The surface this nanobody covers is a patch of strands and neighboring loops on the small ribosomal subunit protein uS12m from Decapoda. It mixes aromatic, aliphatic and charged side chains.

Target sequence: MHRTGPIKKKRKNKNPLGDKPFARGVVLKTLIKKPKKPNSANRKCVLVRLSTGKEMVAYIPGEGHNLQEHNVVLVRPGRLRDVPGVKVKCVRGKYDLQHVIKKQH

Starting nanobody: DVQLVESGGGLVQAGGSLRLSCAASGFTISGDILYWGRQAPGKGREWVSGIDLGVGYIAYAKSVKGRFTISRDNAKNTLYLQMNNLKPEDTALYYCARIGDHLSDPDYWGQGTQVTVSS

Backbone model:
């Protein structure tokens, strides 16, 4: 059924995930991004393909991860102001992104 | 068969409150990713609140944060949206949605319940 027409005009994209608060994505590769400010710590990220087919760079909050290609993550809106092109963040504790492992005493 | 049925909409004056319900069948909501969206007349759809029931993560759109509260009752397999301090701009058809389990699975939507806020 193809009677719904395509979107005819370009829309301003205010929400990186459109009309959804969350999206699932498959990790395509792991990335390290440098912030704008010199001497700032690098940010660990992943390139993901969302269920819509859109590819995005997502920030991995917290310390450490073991994500690999083909792993599944949940992403949410959340841009990094100091890293261009990063508008979403991964949610820890969901799918293949574990909670941050706390060090023992 | 996955089915979501919204209820609790109605006409309310500005400043008032409503609680919407979304009764789910065909799946158990305890580990699912669900959200409330809305569509005002002549406008596109927008999400207002979402919940990942597996990890307990909750999100709210800026326009409703502090006024709306998402919750659930697993025994009744039902998702709720408590809407306080309602404004005329909250007038919309409110729908409940489930994000599909697999990347290729479609999302599922209910038919919605109308909320009309008079000034």
């Amino acid at each position: 059924m193809h009677r719904t027409g395509p979107i005819k005009k370009k829309r301003k994209n205010k929400n990186p995930l459109g009309d959804k608060p969350f999206a699932r994505g498959v990790v395509l590769k792991t990335l390290i991004k440098k912030p704008k400010k010199p001497n700032s710590a690098n940010r660990k990220c992943v390139l993901v393909r969302l269920s819509t087919g859109k590819e995005m760079v997502a920030y991995i909050p917290g310390e450490g991860h073991n994500l690999q290609e083909h792993n599944v993550v949940l992403v949410r809106p959340g841009r990094l102001r100091d890293v261009p092109g990063v508008k979403v963040k991964c949610v820890r504790g969901k799918y293949d992104l574990q909670h941050v492992i706390k060090k023992q005493h | 068969d996955v089915q979501l049925v919204e209820s609790g909409g109605g006409l309310v004056q500005a400043g008032g409150s409503l609680r919407l319900s979304c009764a789910a069948s065909g799946f158990t909501i305890s580990g699912d990713i669900l959200y409330w969206g809305r569509q005002a007349p002549g406008k596109g759809r927008e999400w207002v609140s979402g919940i990942d029931l597996g990890v307990g993560y909750i999100a709210y759109a800026k326009s409703v944060k502090g006024r709306f509260t998402i919750s659930r009752d697993n025994a009744k397999n039902t998702l709720y949206l408590q809407m306080n301090n309602l404004k005329p701009e909250d007038t919309a058809l409110y729908y409940c949605a489930r994000i599909g389990d697999h990347l290729s699975d479609p999302d599922y939507w209910g038919q919605g319940t109308q909320v009309t806020v008079s000034s």

All structures and binding effects described here come from computation, not measurement. Residues are numbered sequentially along each chain, without an antibody numbering scheme. Each candidate is built on, and compared with, the best design so far, called the parent.

The first candidate carries G31N in CDR1 and is predicted to bind about as strongly as the parent. Neither design can be placed reliably on the target, so there are no contacts to compare. The starting design remains the parent.

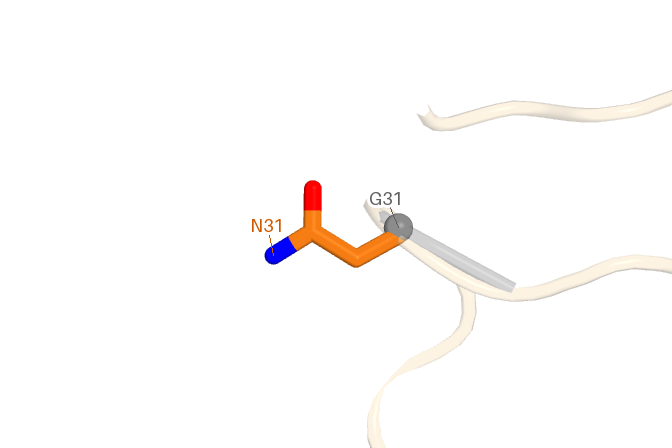
G31N is overlaid, with no target residue near enough to draw; close-ups show old side chains in gray, new ones in orange and target residues in blue. Here and below, any dashes link polar atoms that lie close in one sampled model; the description keeps to bonds found in a majority of the models.

For this binder, I99R is predicted to hinder binding. A hydrophobic CDR3 side chain becomes long and positively charged, but without a dependable pose the cause stays open. The binder keeps Ile99.

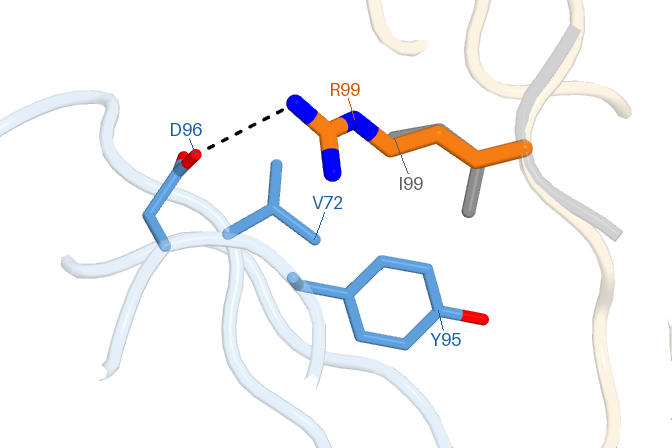
I99R is overlaid near target Val72, Tyr95 and Asp96.

The G50F/V55H/A59V/G100S change hurts modelled binding. It enlarges three CDR2 residues and one in CDR3. The placement is still uncertain, so contacts cannot explain the loss, and the set is dropped.

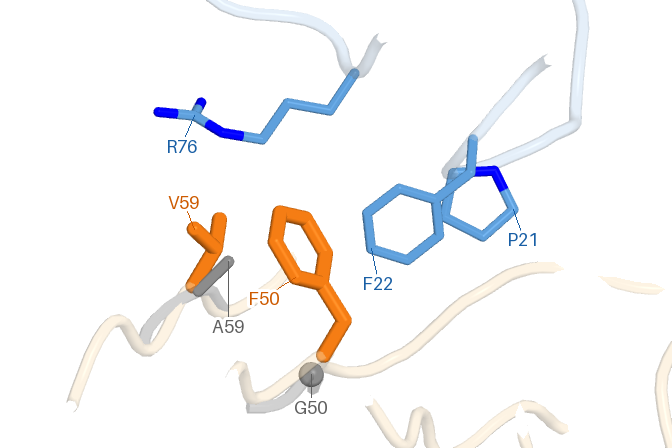
G50F and A59V are overlaid near target Pro21, Phe22 and Arg76.

According to the model, I33V/I58T/L103P likely enhances binding. A credible pose now emerges. In CDR1, Val33 rests against target Phe22 and Lys94. In CDR3, Pro103 lies on target Val72 and Tyr95, and its backbone hydrogen-bonds to target Arg24. Thr58 in CDR2 makes no lasting contact. Proline may steady its loop, though no change can be credited alone. This candidate becomes the parent.

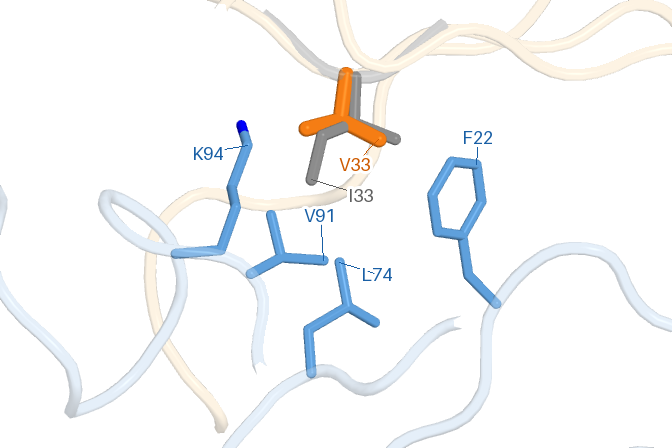
I33V is overlaid near target Phe22, Leu74, Val91 and Lys94.

The D52E form is predicted to grip the target more tightly. Asp52 in CDR2 only grazes target Phe22, Arg76 and Val91, whereas Glu52 forms a salt bridge with Arg76 and presses against the other two. The extra methylene probably brings the same charge within reach of the arginine. The backbone of binder Lys62 also gains a hydrogen bond to target Asp19. The change is kept.

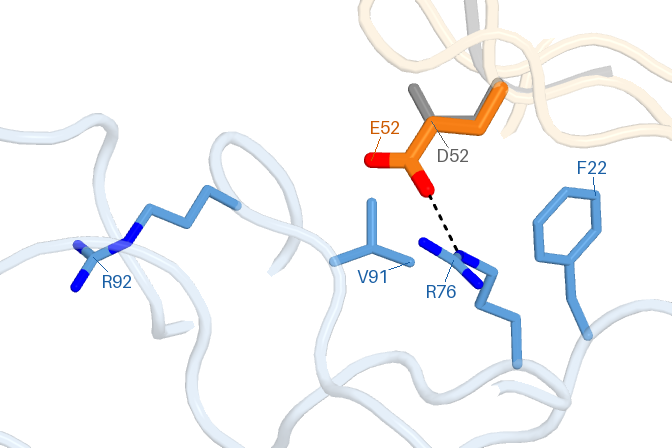
D52E is shown with target Phe22, Arg76, Val91 and Arg92.

Once G31N/Y57F/A59V/S104Y is made, the computed interaction is strengthened. In CDR3, Tyr104 lies against target Arg24, where serine had no steady partner. In CDR2, Phe57 stays on target Arg76 and Pro77 but gives up the tyrosine's contact with Phe22 and its hydrogen bond to the Pro21 backbone. Binder Val59 meets Pro21 as alanine did, and Asn31 makes no stable contact. The backbone hydrogen bonds of binder Lys62 and Pro103 disappear, so better packing may outweigh lost polar contacts. All four changes pass into the parent.

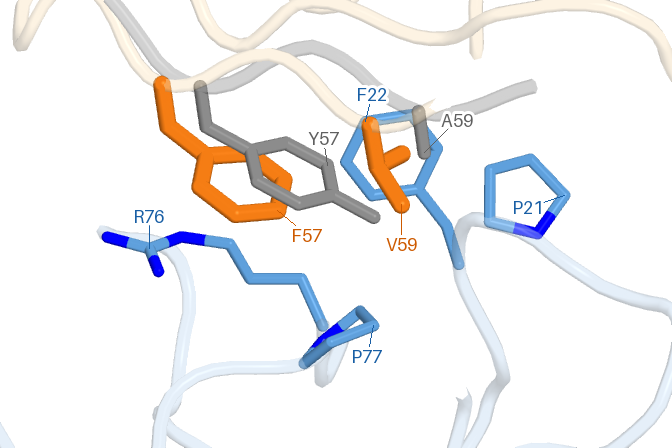
Y57F and A59V are shown with target Pro21, Phe22, Arg76 and Pro77.

The V59A/G100E/D101Q/H102I candidate is predicted to bind more weakly than the parent. Asp101 in CDR3 has a salt bridge to target Lys94 and a backbone-to-backbone hydrogen bond with target Tyr95. Neutral Gln101 loses both, although it touches and hydrogen-bonds to Lys94. The other changed positions keep their contacts, and binder Glu52 gains one with target Phe22. The missing charge is a plausible but unisolated cause, and the parent stands.

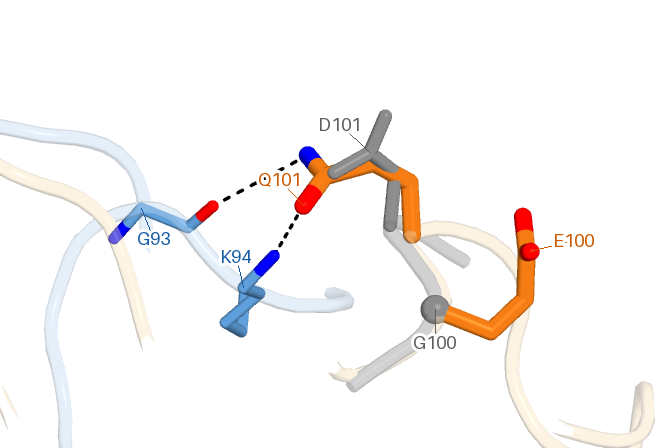
D101Q and G100E are shown with target Gly93 and Lys94.

For this binder, F57Y/G100A/H102S/P106D is expected to hinder binding. Binder Tyr57 stays on target Arg76 and trades packing against Pro77 for a hydrogen bond to its backbone. The changed CDR3 residues still touch the target lightly or not steadily. Nearby, however, Tyr104 leaves target Arg24 while the Pro103 backbone bonds to it again, suggesting that the loop adjusts. The set is discarded.

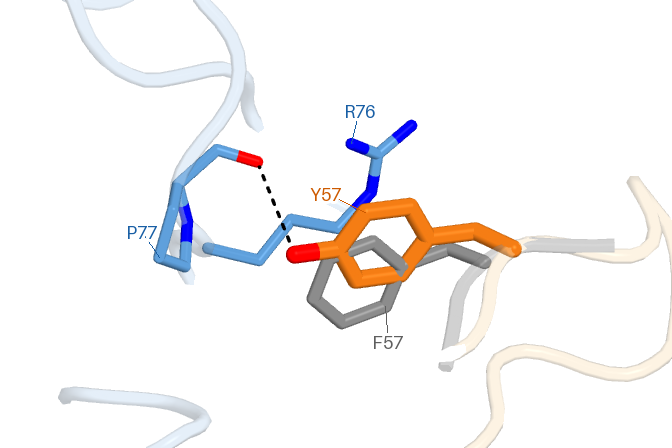
F57Y is shown with target Arg76 and Pro77.

The V55Q change hurts predicted binding severely. Val55 in CDR2 merely brushes target Arg76, while Gln55 hydrogen-bonds to it and reaches target Pro61. These added contacts do not explain the loss. Valine stays.

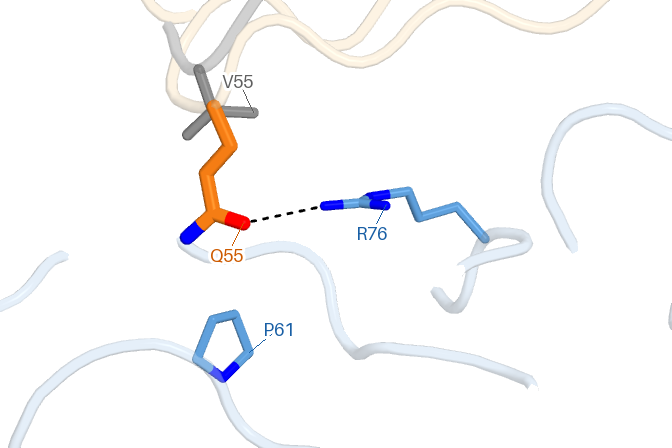
V55Q is shown with target Pro61 and Arg76.

By the model's account, I99D/H102Y/Y104F likely diminishes binding greatly. Ile99 in CDR3 nestles among target Phe22, Leu74, Lys94 and Tyr95, with a backbone hydrogen bond to Lys94. Asp99 retains only a faint touch on Lys94, plausibly because a carboxylate is costly to bury among nonpolar groups. The pose shifts: binder Asp101 loses its bonds to Lys94 and Tyr95, Pro103 leaves target Val72, and Phe104 has no steady partner. New contacts from Asp101 to target Arg24 and from the Tyr102 backbone to target Lys20 apparently fail to compensate. The parent is retained.

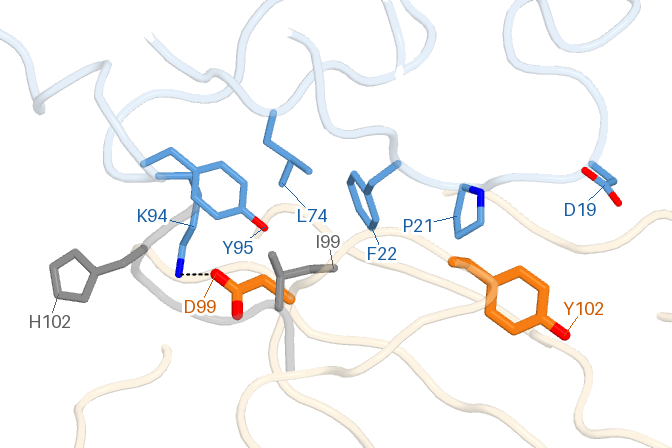
I99D and H102Y are shown with target Asp19, Pro21, Phe22, Leu74, Lys94 and Tyr95.

The F57Y form is predicted to hold the target less tightly. Both rings lie against target Arg76 and Pro77, so the contacts offer no explanation. Because this CDR2 change is now tested alone, it does show a modelled preference for phenylalanine, which stays.

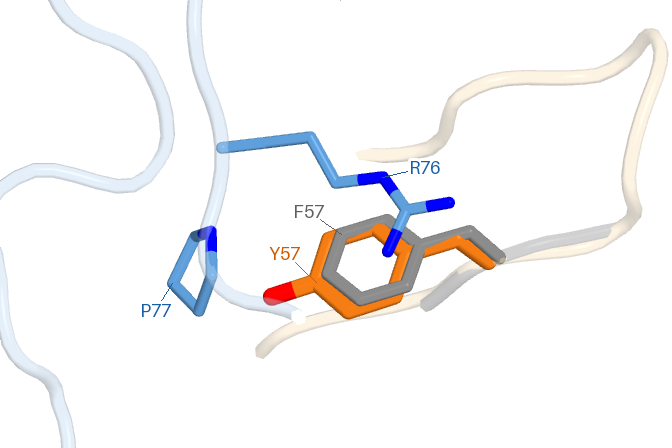
F57Y is shown beside target Arg76 and Pro77.

Once D32F is made, the computed interaction is badly undermined. Asp32 in CDR1 forms a salt bridge with target Lys94, whereas Phe32 finds no lasting partner. The binder shifts, bringing its Val59 onto target Phe22 but pulling Val33 off Lys94 and Glu52 off target Arg76 and Val91. The aspartate therefore seems to help orient the whole binder, and it is retained.

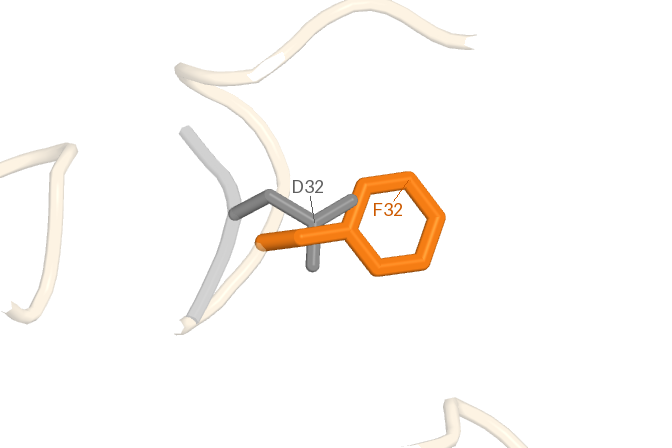
D32F is overlaid, with no target residue near enough to draw.

The L34I/F57L/I99T candidate is predicted to bind far more weakly than the parent. It has no reliable pose and is dropped. In the parent, Leu34 in CDR1 only skims target Phe22, while Phe57 and Ile99 are well packed. Removing the ring and replacing isoleucine with smaller, polar threonine are the likelier causes, but their effects cannot be separated.

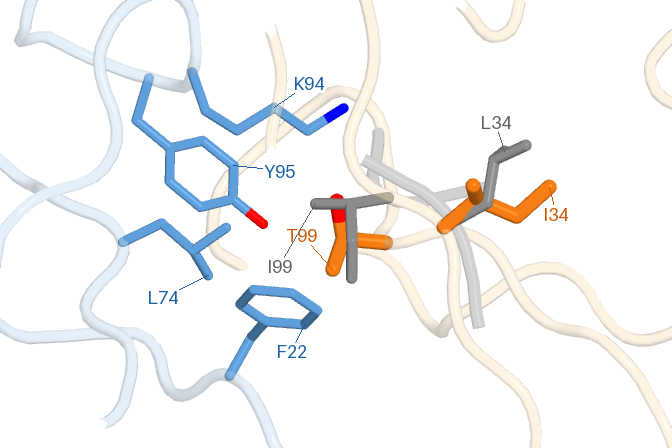
I99T and L34I are shown with target Phe22, Leu74, Lys94 and Tyr95.

For this binder, G50V/R98E/G100M/P103F greatly hinders predicted binding. Arg98 in CDR3 sits near the like charge of target Lys94, so glutamate might seem helpful. Yet the set also enlarges two glycines at the interface and removes the proline lying on target Val72 and Tyr95. No trustworthy pose remains to distinguish these effects, and the parent is unchanged.

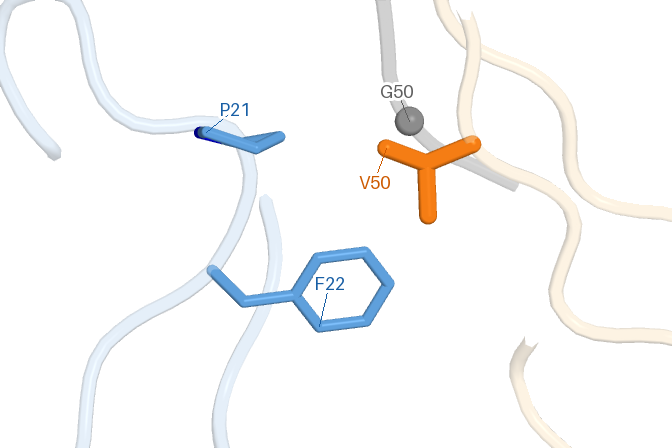
G50V is shown with target Pro21 and Phe22.

The Y35H/I51V/F57L/D101I change sharply hurts modelled binding. Binder Ile101 loses the aspartate's bonds to target Lys94 and Tyr95, and Leu57 keeps target Arg76 but not Pro77. His35 in CDR1 settles on target Pro21, while position 51 in CDR2 still just grazes Phe22. The pose moves, breaking the salt bridges of binder Asp32 and Glu52 and lifting Val59 off Pro21. Fresh contacts with target Asn15 and Lys94 seem a poor exchange, and the set is rejected.

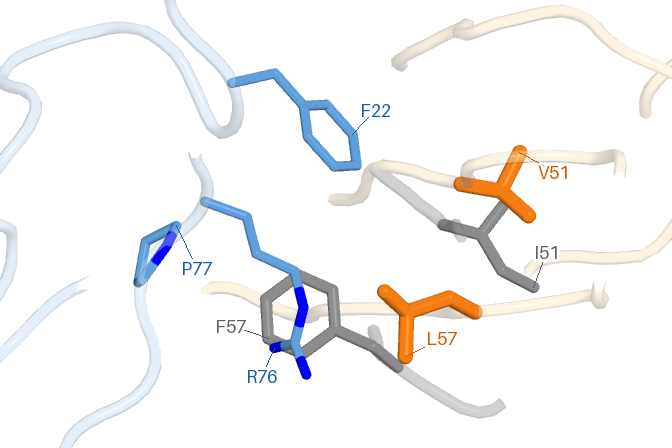
F57L and I51V are shown with target Phe22, Arg76 and Pro77.

The model indicates that G50K likely diminishes binding by a large margin. Gly50 in CDR2 lightly touches target Pro21 and Phe22, and with lysine the binder can no longer be placed with confidence. There is probably too little room, which also fits the losses in sets containing valine or phenylalanine here. Glycine stays.

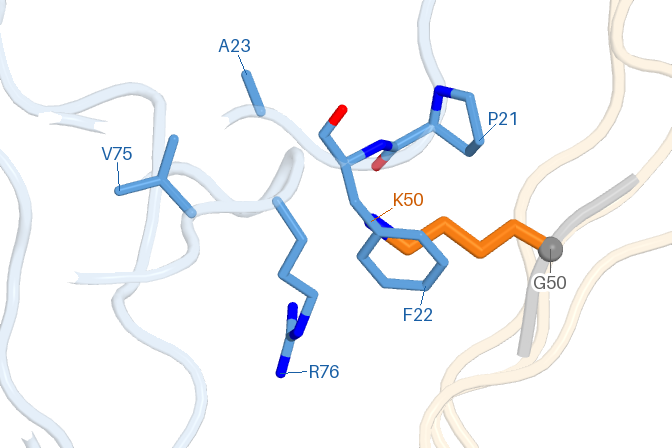
G50K is laid onto the parent's pose near target Pro21, Phe22, Ala23, Val75 and Arg76.

The F57W form is predicted to grip less tightly. Trp57 in CDR2 keeps the contacts with target Arg76 and Pro77 and adds Phe22, so lost contact is not the explanation. Together with the tyrosine result, this suggests that a ring larger or more polar than phenylalanine's fits less well. Phe57 remains.

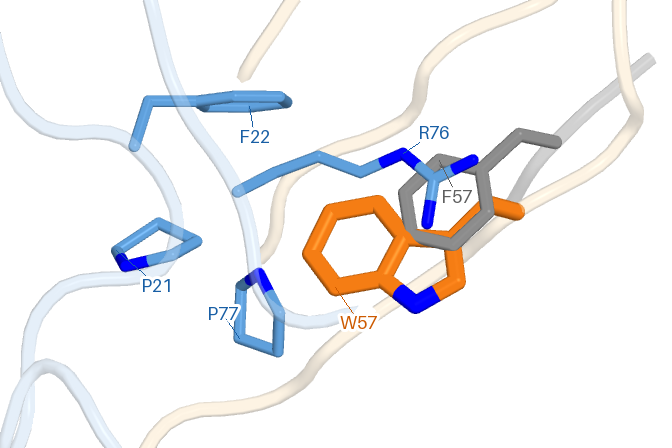
F57W is shown with target Pro21, Phe22, Arg76 and Pro77.

Once D32T/V33Y/G100F/Y104F is made, the predicted interaction is severely undermined. No dependable pose survives. The set removes the CDR1 charge that pairs with target Lys94, adds bulky rings at binder positions 33 and 100, and strips the hydroxyl from Tyr104. The result agrees with D32F, though crowding may contribute, and the parent stands.

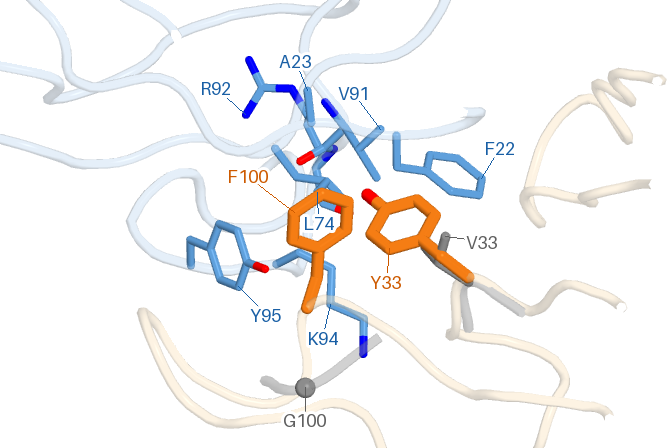
V33Y and G100F are laid onto the parent's pose near target Phe22, Leu74, Val91, Lys94 and Tyr95.

The best design overall carries G31N/I33V/D52E/Y57F/I58T/A59V/L103P/S104Y. It is predicted to bind far better than the start, with moderate confidence in its modelled interface.

Final sequence: DVQLVESGGGLVQAGGSLRLSCAASGFTISNDVLYWGRQAPGKGREWVSGIELGVGFTVYAKSVKGRFTISRDNAKNTLYLQMNNLKPEDTALYYCARIGDHPYDPDYWGQGTQVTVSS

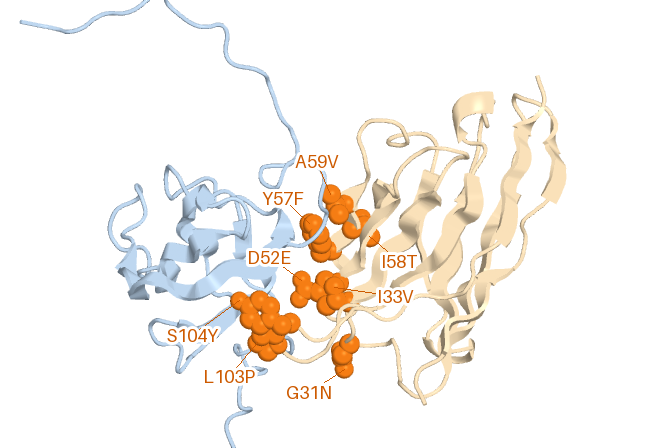
The final complex shows the target in pale blue and the binder in pale orange, with side chains that differ from the start as orange spheres.

Against this target, the predictions favor a hydrophobic center flanked by acidic side chains. Binder Ile99 supplies that center against target Phe22, Leu74 and Tyr95, with Val33 also on Phe22. Binder Asp32 and Asp101 pair with target Lys94, while position 52 reaches target Arg76 better with glutamate than with aspartate. Around them, the binder lays Phe57 on Arg76 and Pro77, Pro103 on Val72 and Tyr95, Tyr104 on Arg24, Val59 on Pro21, and framework Trp47 along Asp19 to Pro21.

Single changes give the firmest support to binder Asp32, Gly50, Glu52, Val55 and Phe57. The predictions argue against removing the acids, putting charged or polar residues at 99, adding bulk at 50, using glutamine at 55, or placing tyrosine or tryptophan at 57, even when a replacement adds contacts.